# Designing a minibinder against a PncC family amidohydrolase

A phenylalanine sits on a strand of our target, a PncC family amidohydrolase from Burkholderiaceae. Around it lie a nonpolar patch, the end of a helix and several arginines, and this is the surface our 65-residue minibinder faces. Nothing here comes from a binding experiment: every structure and every outcome is a prediction.

Target sequence: MNVSRQIVGYLQSRGLVLATAESCTAGLIASMLADVPGSGSCLDVGFVVYSPSAKSGFLGVREETIDRYGLTSEEVAREMAEGALAQREGRATVAVANTGVADALPDGDGPRPGTQCFAWSCVYRGRVFTTSETAVFDGSRNDVRRSAARHALLGIPRFVNGVPARWR

Starting binder: MEKEKIITLKRGNKTITLIQPDVPFPKEYKLIENANGIKRIMYGGPIKSEEDLKELLEDLEELLK

Folding the sequences together gives this model.
Amino acid sequence: MNVSRQIVGYLQSRGLVLATAESCTAGLIASMLADVPGSGSCLDVGFVVYSPSAKSGFLGVREETIDRYGLTSEEVAREMAEGALAQREGRATVAVANTGVADALPDGDGPRPGTQCFAWSCVYRGRVFTTSETAVFDGSRNDVRRSAARHALLGIPRFVNGVPARWR
Amino acid sequence: MEKEKIITLKRGNKTITLIQPDVPFPKEYKLIENANGIKRIMYGGPIKSEEDLKELLEDLEELLK
Repeated sequence: MNVSRQIVGYLQSRGLVLATAESCTAGLIASMLADVPGSGSCLDVGFVVYSPSAKSGFLGVREETIDRYGLTSEEVAREMAEGALAQREGRATVAVANTGVADALPDGDGPRPGTQCFAWSCVYRGRVFTTSETAVFDGSRNDVRRSAARHALLGIPRFVNGVPARWR
Repeated sequence: MEKEKIITLKRGNKTITLIQPDVPFPKEYKLIENANGIKRIMYGGPIKSEEDLKELLEDLEELLK
């Protein structure tokens, strides 16, 4: 069973509606879900926010967060996911965000190529909870982007089942 | 100096620790859940009032059950 079918089935069975906020994956997360028949019941919106000003303007990512932690950071990813949920005012109940570096050659102090930051946010009892992580993927620009999109999708049930992780 | 307010809830082998800036209504807080040696970090916010904090703590206590 491919990952996209698994995740659509998960979202549908739980009554969850997903928003995506994508930078490096540039729409692949939403696109992979859209390949599945019936995904329209659980996919609300995909934001593709490539530039820093787009992250701020559409998703409310703070400029000071970008300045302090960089574009490829868990802090920016968390604000992207939370911003996507805020834009939807309850129509989306879970969000996934990605920001990262696919194939850029390092000029010095930047993240190594293949570094991807993710965040997942969901609404639980009227509150938004968010988690984040960093992973590094090998391969070409497109290998990294596809691996990141798959990782973002697989993280959804892992996050949601754990929020709250140990409540019974 | 930056000060933090820390509240830890415990039931059996599970804990949830809420960490926030020591201000009346923080915009963001961190949750650290420990269960069976596994640590998990989550973020939330804002806390809008003393009553909202009380409700948050009640929700976290329910999560420990």

At the start, binder strand 4 runs alongside the target's strand, with backbone hydrogen bonds from binder Ile41 to target Thr131 and from binder Tyr43 to target Thr130. Binder Leu31, on strand 3, rests against that phenylalanine, Phe129, while aspartates on binder helix 1 pair with target Arg125 and Arg127. Each trial changes the best design so far. Residues numbered up to 65 are the binder's, and higher numbers are the target's.

## Strand 4 and its neighbours

Q: Arg40 lies against target Gly162 and hydrogen-bonds to the backbone there and at Phe159. Tyr43 leans on target Arg78, while Glu33 has no lasting contact. What happens with Glu33 to Phe, Arg40 to Asp and Tyr43 to Glu?

A: The variant ranks far lower, and its placement on the target becomes uncertain. Losing the arginine's hydrogen bonds and the tyrosine's ring may both contribute, but this trial cannot separate them.

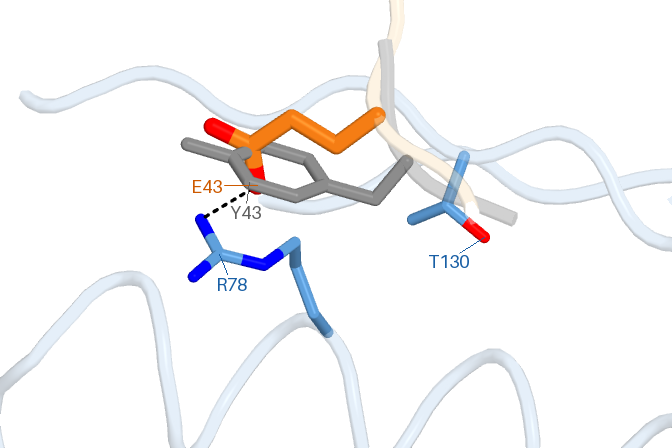
Tyr43 to Glu beside target Arg78 and Thr130, with the old side chain gray, the new one orange and target residues blue. Here and below, any dashes link polar atoms that lie close in one sampled model; only those that persist from model to model count as bonds in the text.

Q: Gly44 only grazes target Val128, as Glu55 does target Arg127. What if Gly44 to Ala and Glu55 to Lys accompany Arg40 to Lys, at the contact with target Phe159 and Gly162?

A: This is a poorer predicted binder, with no reliable placement. Lysine keeps the charge at position 40 but may not reproduce arginine's hydrogen bonds, and Lys55 could repel Arg127.

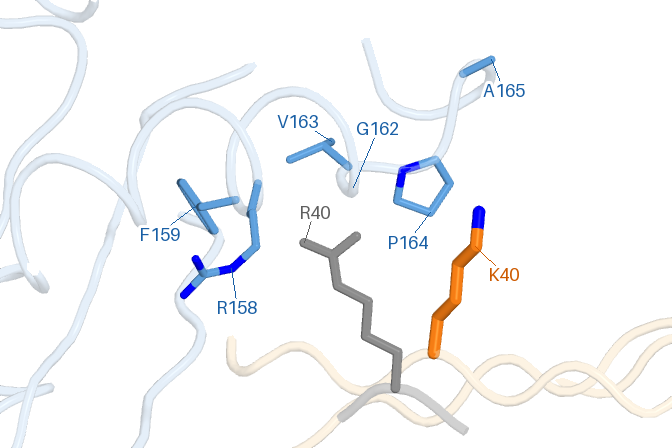
Arg40 to Lys near target Phe159, Gly162 and Val163.

Q: Met42 rests on target Val163, and Gly45 brushes target Val128. Suppose we make Met42 to Ile and Gly45 to Ile, with Arg40 to Ala beside target Gly162?

A: The combination is expected to reduce affinity greatly, and no clear arrangement emerges. Alanine's side chain cannot hydrogen-bond, and the branched isoleucines may crowd the paired strands.

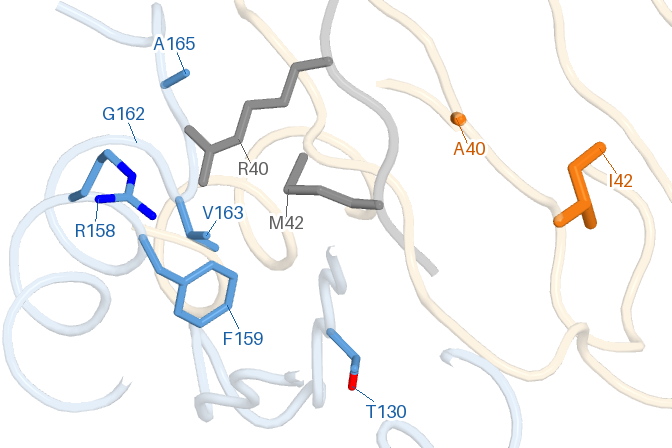
Arg40 to Ala and Met42 to Ile, overlaid on the earlier pose near target Thr130, Phe159, Gly162 and Val163.

## The end of helix 1

Q: Leu63 nestles against target Tyr124 and Pro164. What does Leu63 to Lys do by itself?

A: It is predicted to boost binding, and Lys63 is carried forward. The binder shifts, setting the lysine along target Gly162, Val163 and Pro164. Leu31 now reaches Pro164, and Met42 gains Phe129 and Phe159, while Arg40 lets go of the target and Asp52 loses a backbone hydrogen bond to Arg127. The benefit plausibly comes from this fuller nonpolar packing, since the new charge forms no salt bridge.

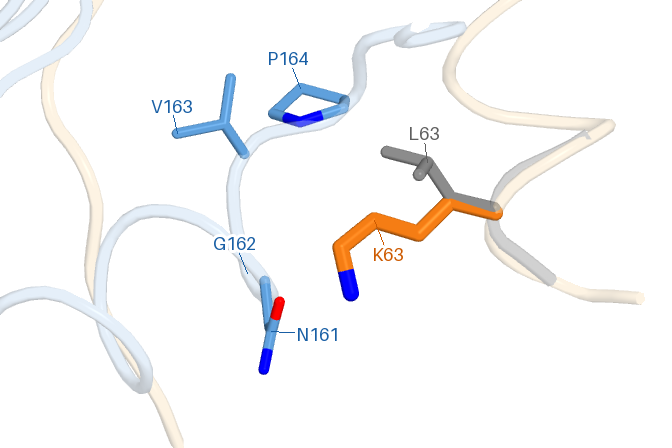
Leu63 to Lys, with the two binders superimposed beside target Asn161, Gly162, Val163 and Pro164.

## Across the sheet and the helix face

Q: Gly45 now shares a backbone hydrogen bond with target Val128, while Ile38 and Arg40 have no stable partner. How do Ile38 to Lys, Arg40 to Phe and Gly45 to Lys fare?

A: Together they rank lower. Phe40 settles on target Thr131 and Gly162, Lys45 keeps the backbone bond and adds a salt bridge to target Glu82, and Lys38 stays free. These contacts look helpful and do not explain the result.

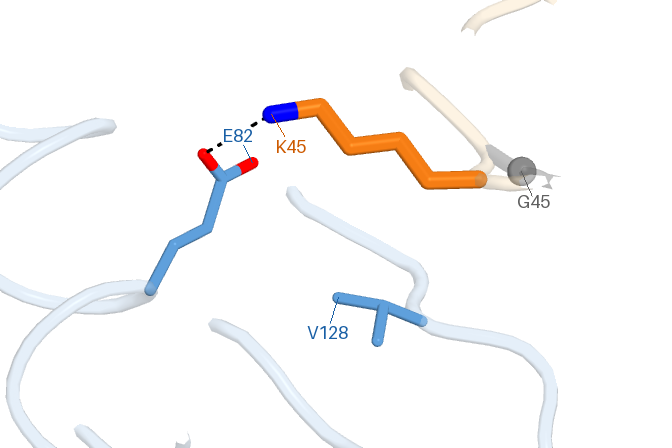
Gly45 to Lys with target Glu82 and Val128.

Q: Tyr29 and Leu56 both touch target Phe129. Asp59 rests on target Pro164 and forms salt bridges with Arg127 and Arg166. What follows from Tyr29 to Glu, Leu56 to Phe and Asp59 to His?

A: The design is predicted to bind much more weakly and cannot be placed with confidence. Likely causes include putting a charge beside the ring of Phe129 and taking away the arginines' acidic partner.

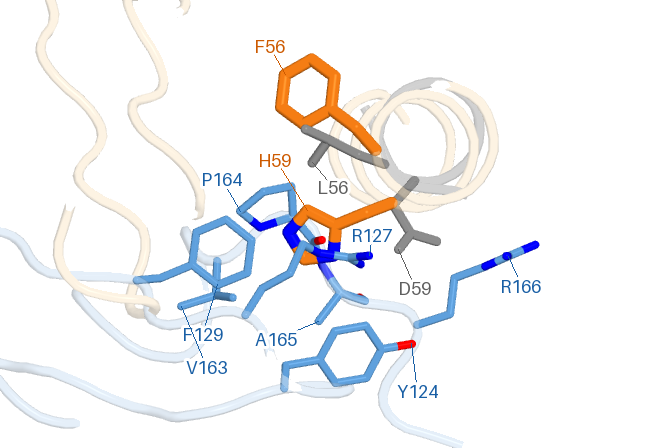
Asp59 to His and Leu56 to Phe, overlaid on the earlier pose near target Arg127, Phe129, Pro164 and Arg166.

Q: Tyr43 meets target Arg78, Leu56 meets Phe129, and Lys63 lines the stretch from Gly162 to Pro164. What about Tyr43 to Gln, Leu56 to Trp and Lys63 to Ser?

A: We get a far poorer predicted binder, with no settled position. Glutamine and serine offer less packing surface than the residues they replace, and tryptophan may be too large for its space.

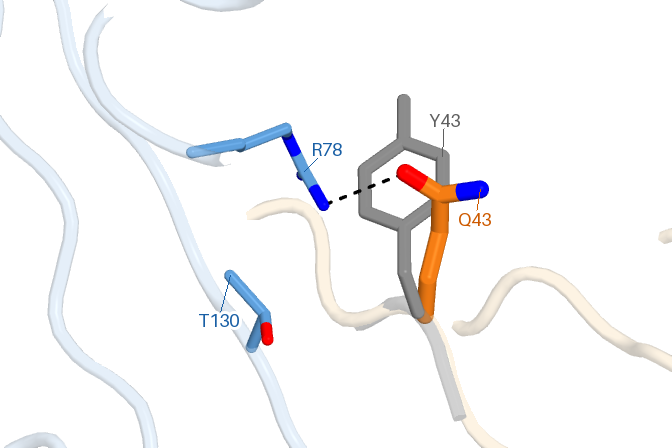
Tyr43 to Gln with target Arg78 and Thr130.

Q: Gly45 pairs with target Val128, the loop residue Lys48 skims Gly126, and Glu55 forms a salt bridge with Arg125. Where do Gly45 to Met, Lys48 to Tyr and Glu55 to Tyr take us?

A: They are predicted to diminish binding sharply, leaving the binding geometry in doubt. The missing acid at position 55 or the added bulk at 45 could be responsible.

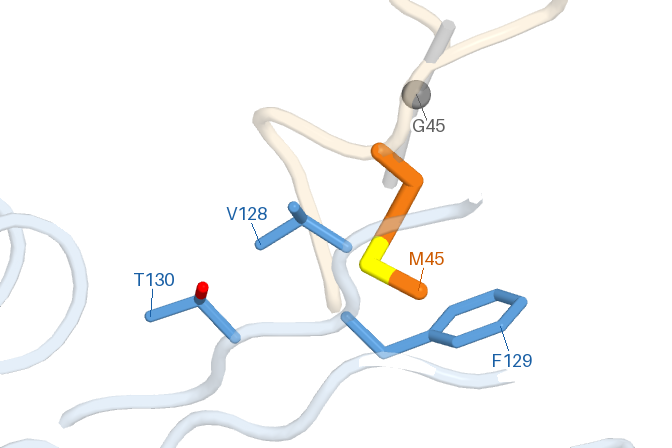
Gly45 to Met, overlaid on the earlier pose beside target Val128, Phe129 and Thr130.

Q: Leu31 touches target Phe129 and Pro164. What if we combine Leu31 to Ile with Gly45 to Ser, opposite Val128, and Lys63 to Leu, beside Pro164?

A: This variant ranks far lower and lacks a dependable pose. It undoes a change that helps on its own, which probably costs something, though the other two may add to the loss.

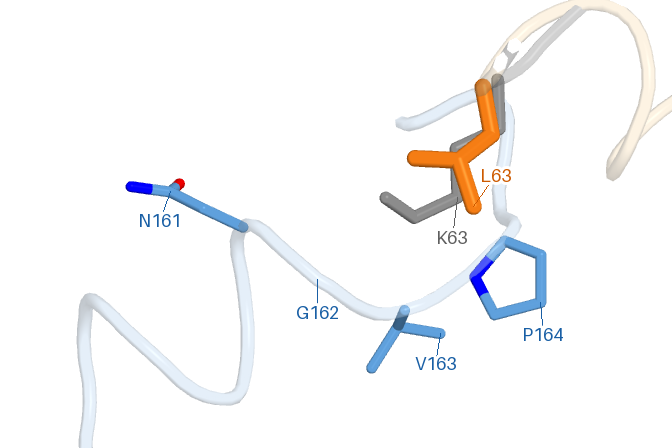
Lys63 to Leu, overlaid on the earlier pose along target Asn161 through Pro164.

## Positions 45 and 40 on strand 4

Q: Gly45 holds target Val128 through its backbone. What does Gly45 to Lys do alone?

A: It is expected to reduce affinity greatly, and the complex is too uncertain to show whether the Glu82 salt bridge forms. Glycine may allow a backbone shape or close approach that a side chain hinders.

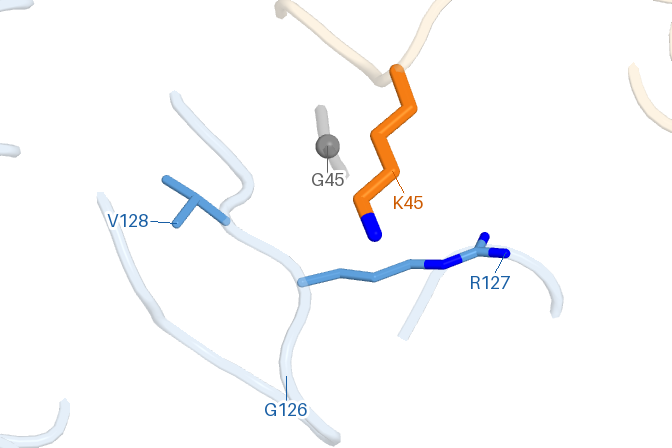
Gly45 to Lys near target Gly126, Arg127 and Val128.

Q: Arg40 still makes no persistent contact with the target. And Arg40 to Phe alone?

A: That design is predicted to bind far more weakly, with no well-defined placement. The contacts offer no explanation, since the arginine has no steady interaction to lose.

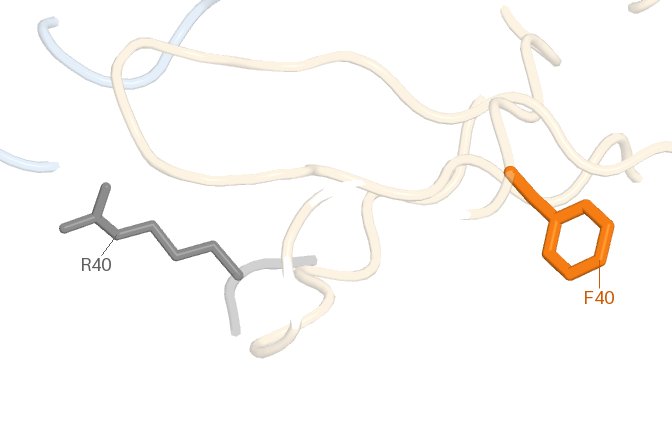
Arg40 to Phe, overlaid on the earlier pose, with no target residue near enough to draw.

## Facing the target's proline loop

Q: Asp52 and Glu58 lie at the fringes of target Arg127 and Arg166, respectively, and Lys63 lies along Gly162 to Pro164. What comes of Asp52 to Ala, Glu58 to Lys and Lys63 to Arg?

A: The result is a much poorer predicted binder whose position is unresolved. Removing two acids and adding a base probably makes the helix a worse match for this arginine-rich surface.

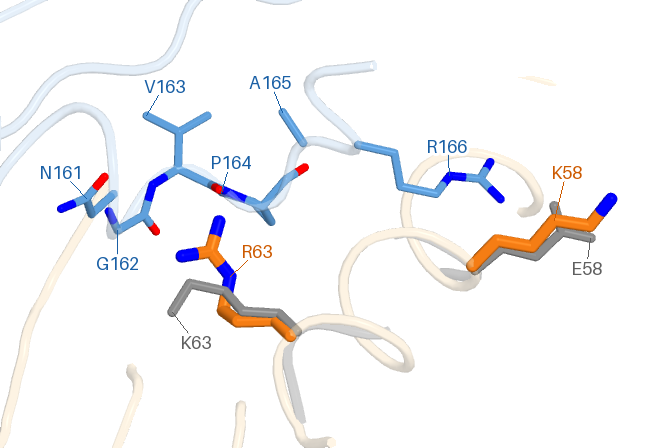
Lys63 to Arg and Glu58 to Lys, overlaid on the earlier pose along target Asn161 through Arg166.

Q: Met42 fits among target Phe129, Phe159 and Val163, Leu56 touches Phe129, and Asp59 bridges Arg127 and Arg166. How do Met42 to Ile, Leu56 to Val and Asp59 to Glu compare?

A: They rank far lower, and no trustworthy pose remains. Each change preserves chemical class, so shape is the likely issue: isoleucine lacks methionine's flexible reach, and glutamate carries its charge farther out.

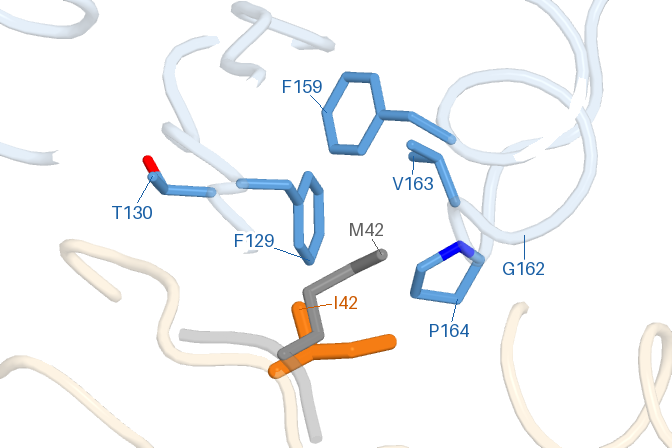
Met42 to Ile, overlaid on the earlier pose among target Phe129, Phe159 and Val163.

## The rim of the interface

Q: Glu33, Ile38 and Arg40 all lack a steady hold on the target. What do you expect from Glu33 to Gln, Ile38 to Lys and Arg40 to Phe?

A: The design is predicted to bind far more tightly, and all three changes are kept. Gln33 hydrogen-bonds to the backbone of target Gly162, Phe40 covers Thr131, Phe159 and Gly162, and Lys38 remains free. Elsewhere, Glu55 pairs with Arg127, and Lys63 trades its Val163 contact for a hydrogen bond to the Asn161 backbone. Leu56 leaves Phe129, and Glu28 comes near the like-charged target Glu82.

Recall that Phe40 ranks far lower alone, and lower with Lys38 and Lys45. Perhaps Gln33, which can donate a hydrogen bond where glutamate cannot, helps seat the ring. No variant isolates it, so the credit belongs to the combination.

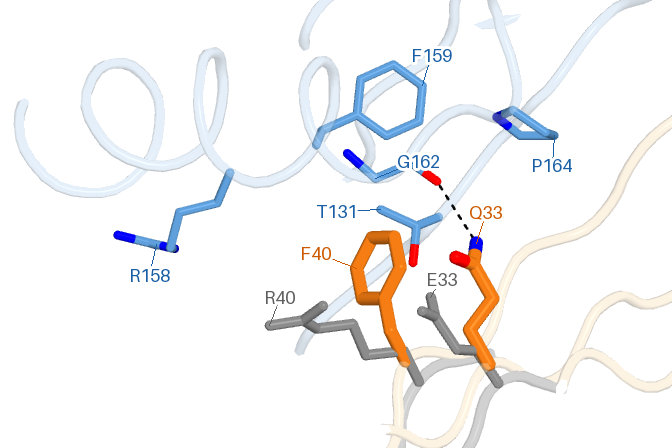
Arg40 to Phe and Glu33 to Gln near target Thr131, Phe159 and Gly162.

Q: Pro24 sits in a loop without a regular target contact, Ile41 bonds to target Thr131 through the backbone, and Leu56 now leans on Arg127. What is the effect of Pro24 to Glu, Ile41 to Thr and Leu56 to Val?

A: They are expected to enhance affinity, giving a new best design so far. Thr41 and Val56 keep the same contacts, and Glu24 gains none, so the reason is not evident. Extra negative charge might suit the positive site from a distance.

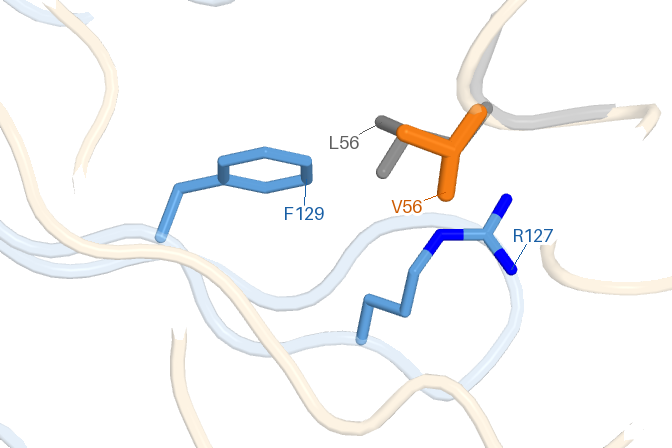
Leu56 to Val with target Arg127 and Phe129.

## The end of strand 4 and nearby loops

Q: Gly45 still pairs with target Val128. How does Gly45 to Lys behave in this background?

A: It is predicted to diminish binding severely, and the pose is again uncertain. Every design carrying Ile, Met, Ser or Lys here ranks lower, which suggests a need for glycine, although only lysine is tried alone.

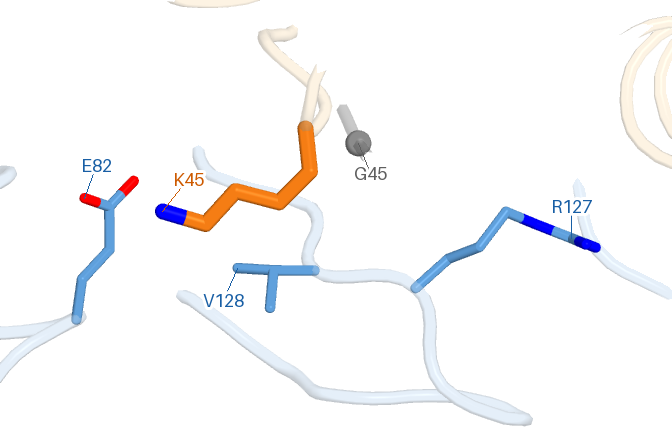
Gly45 to Lys with target Glu82, Arg127 and Val128.

Q: Next door, Gly44 makes only glancing contact with target Val128 and Phe129. What happens with Gly44 to Val?

A: It ranks far lower. The valine presses against target Arg127 and Phe129, and Asp52 regains its backbone hydrogen bond to Arg127. However, Asp59 switches from Arg127 to Arg125, and Lys63 leaves Gly162. The added bulk seems to disturb how the helix meets the target.

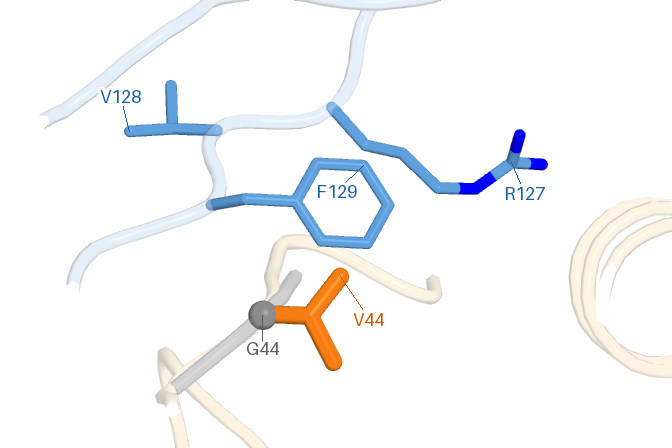
Gly44 to Val beside target Arg127, Val128 and Phe129.

Q: Glu28 sits near target Glu82, Pro46 lightly touches Gly126 and Arg127, and Leu60 rests on Pro164. What about Glu28 to Arg, Pro46 to Gly and Leu60 to Phe?

A: This is a far poorer predicted binder. Arg28 removes the like-charge pairing but finds no partner, Gly46 stays marginal, and Phe60 hardly reaches Pro164. Leu31 also loses Pro164, and Met42 loses Phe159. The larger ring or the more flexible loop may loosen the central packing.

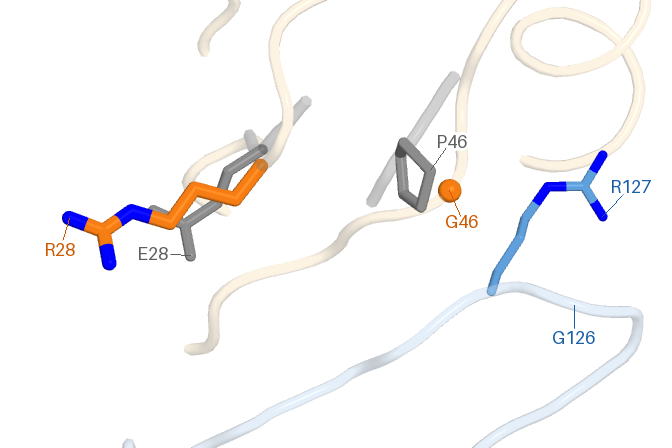
Glu28 to Arg and Pro46 to Gly, with target Gly126 and Arg127.

## The whole interface

The best design overall ranks far higher than the start. It carries Pro24 to Glu, Glu33 to Gln, Ile38 to Lys, Arg40 to Phe, Ile41 to Thr, Leu56 to Val and Leu63 to Lys, and its interface is predicted with confidence.

Final binder: MEKEKIITLKRGNKTITLIQPDVEFPKEYKLIQNANGKKFTMYGGPIKSEEDLKEVLEDLEEKLK

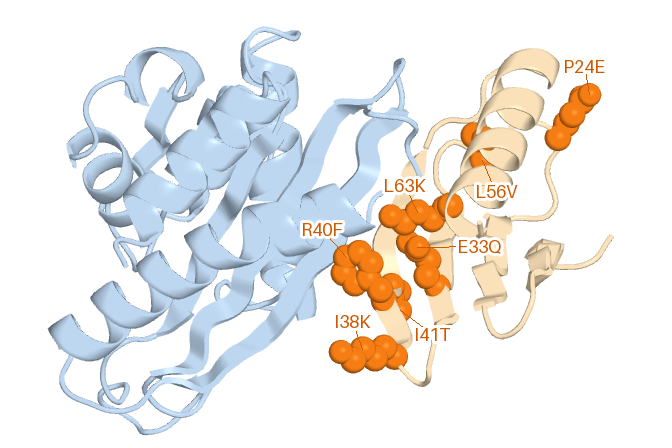
The final complex, with the target pale blue, the binder pale orange and side chains that differ from the start as orange spheres.

The predictions favor a binder that pairs with the target's strand, using backbone hydrogen bonds from Thr41, Tyr43 and Gly45 to target Thr131, Thr130 and Val128. Aromatic and nonpolar side chains surround that pairing. Tyr29, Leu31 and the flexible Met42 gather on target Phe129, with Met42 also reaching Phe159 and Val163. Leu31 and Leu60 meet target Pro164, and Tyr43 lies against Arg78.

Around target Asn161 and Gly162, the predictions favor side chains that donate hydrogen bonds to the backbone, Gln33 and Lys63, beside a ring at position 40. That ring is favored only in the company of Gln33 and Lys38. On helix 1, the preferred face is acidic, with Asp52, Glu55, Glu58 and Asp59 answering target Arg127 and Arg166, around a compact Val56.

The clearest things to avoid are valine at position 44 and lysine at 45, where glycine is preferred even when a larger residue adds contacts. Less certainly, because these changes come in groups, the predictions also disfavor isoleucine at 42, large rings at 56 or 60, replacing Tyr43, and stripping acids from the helix.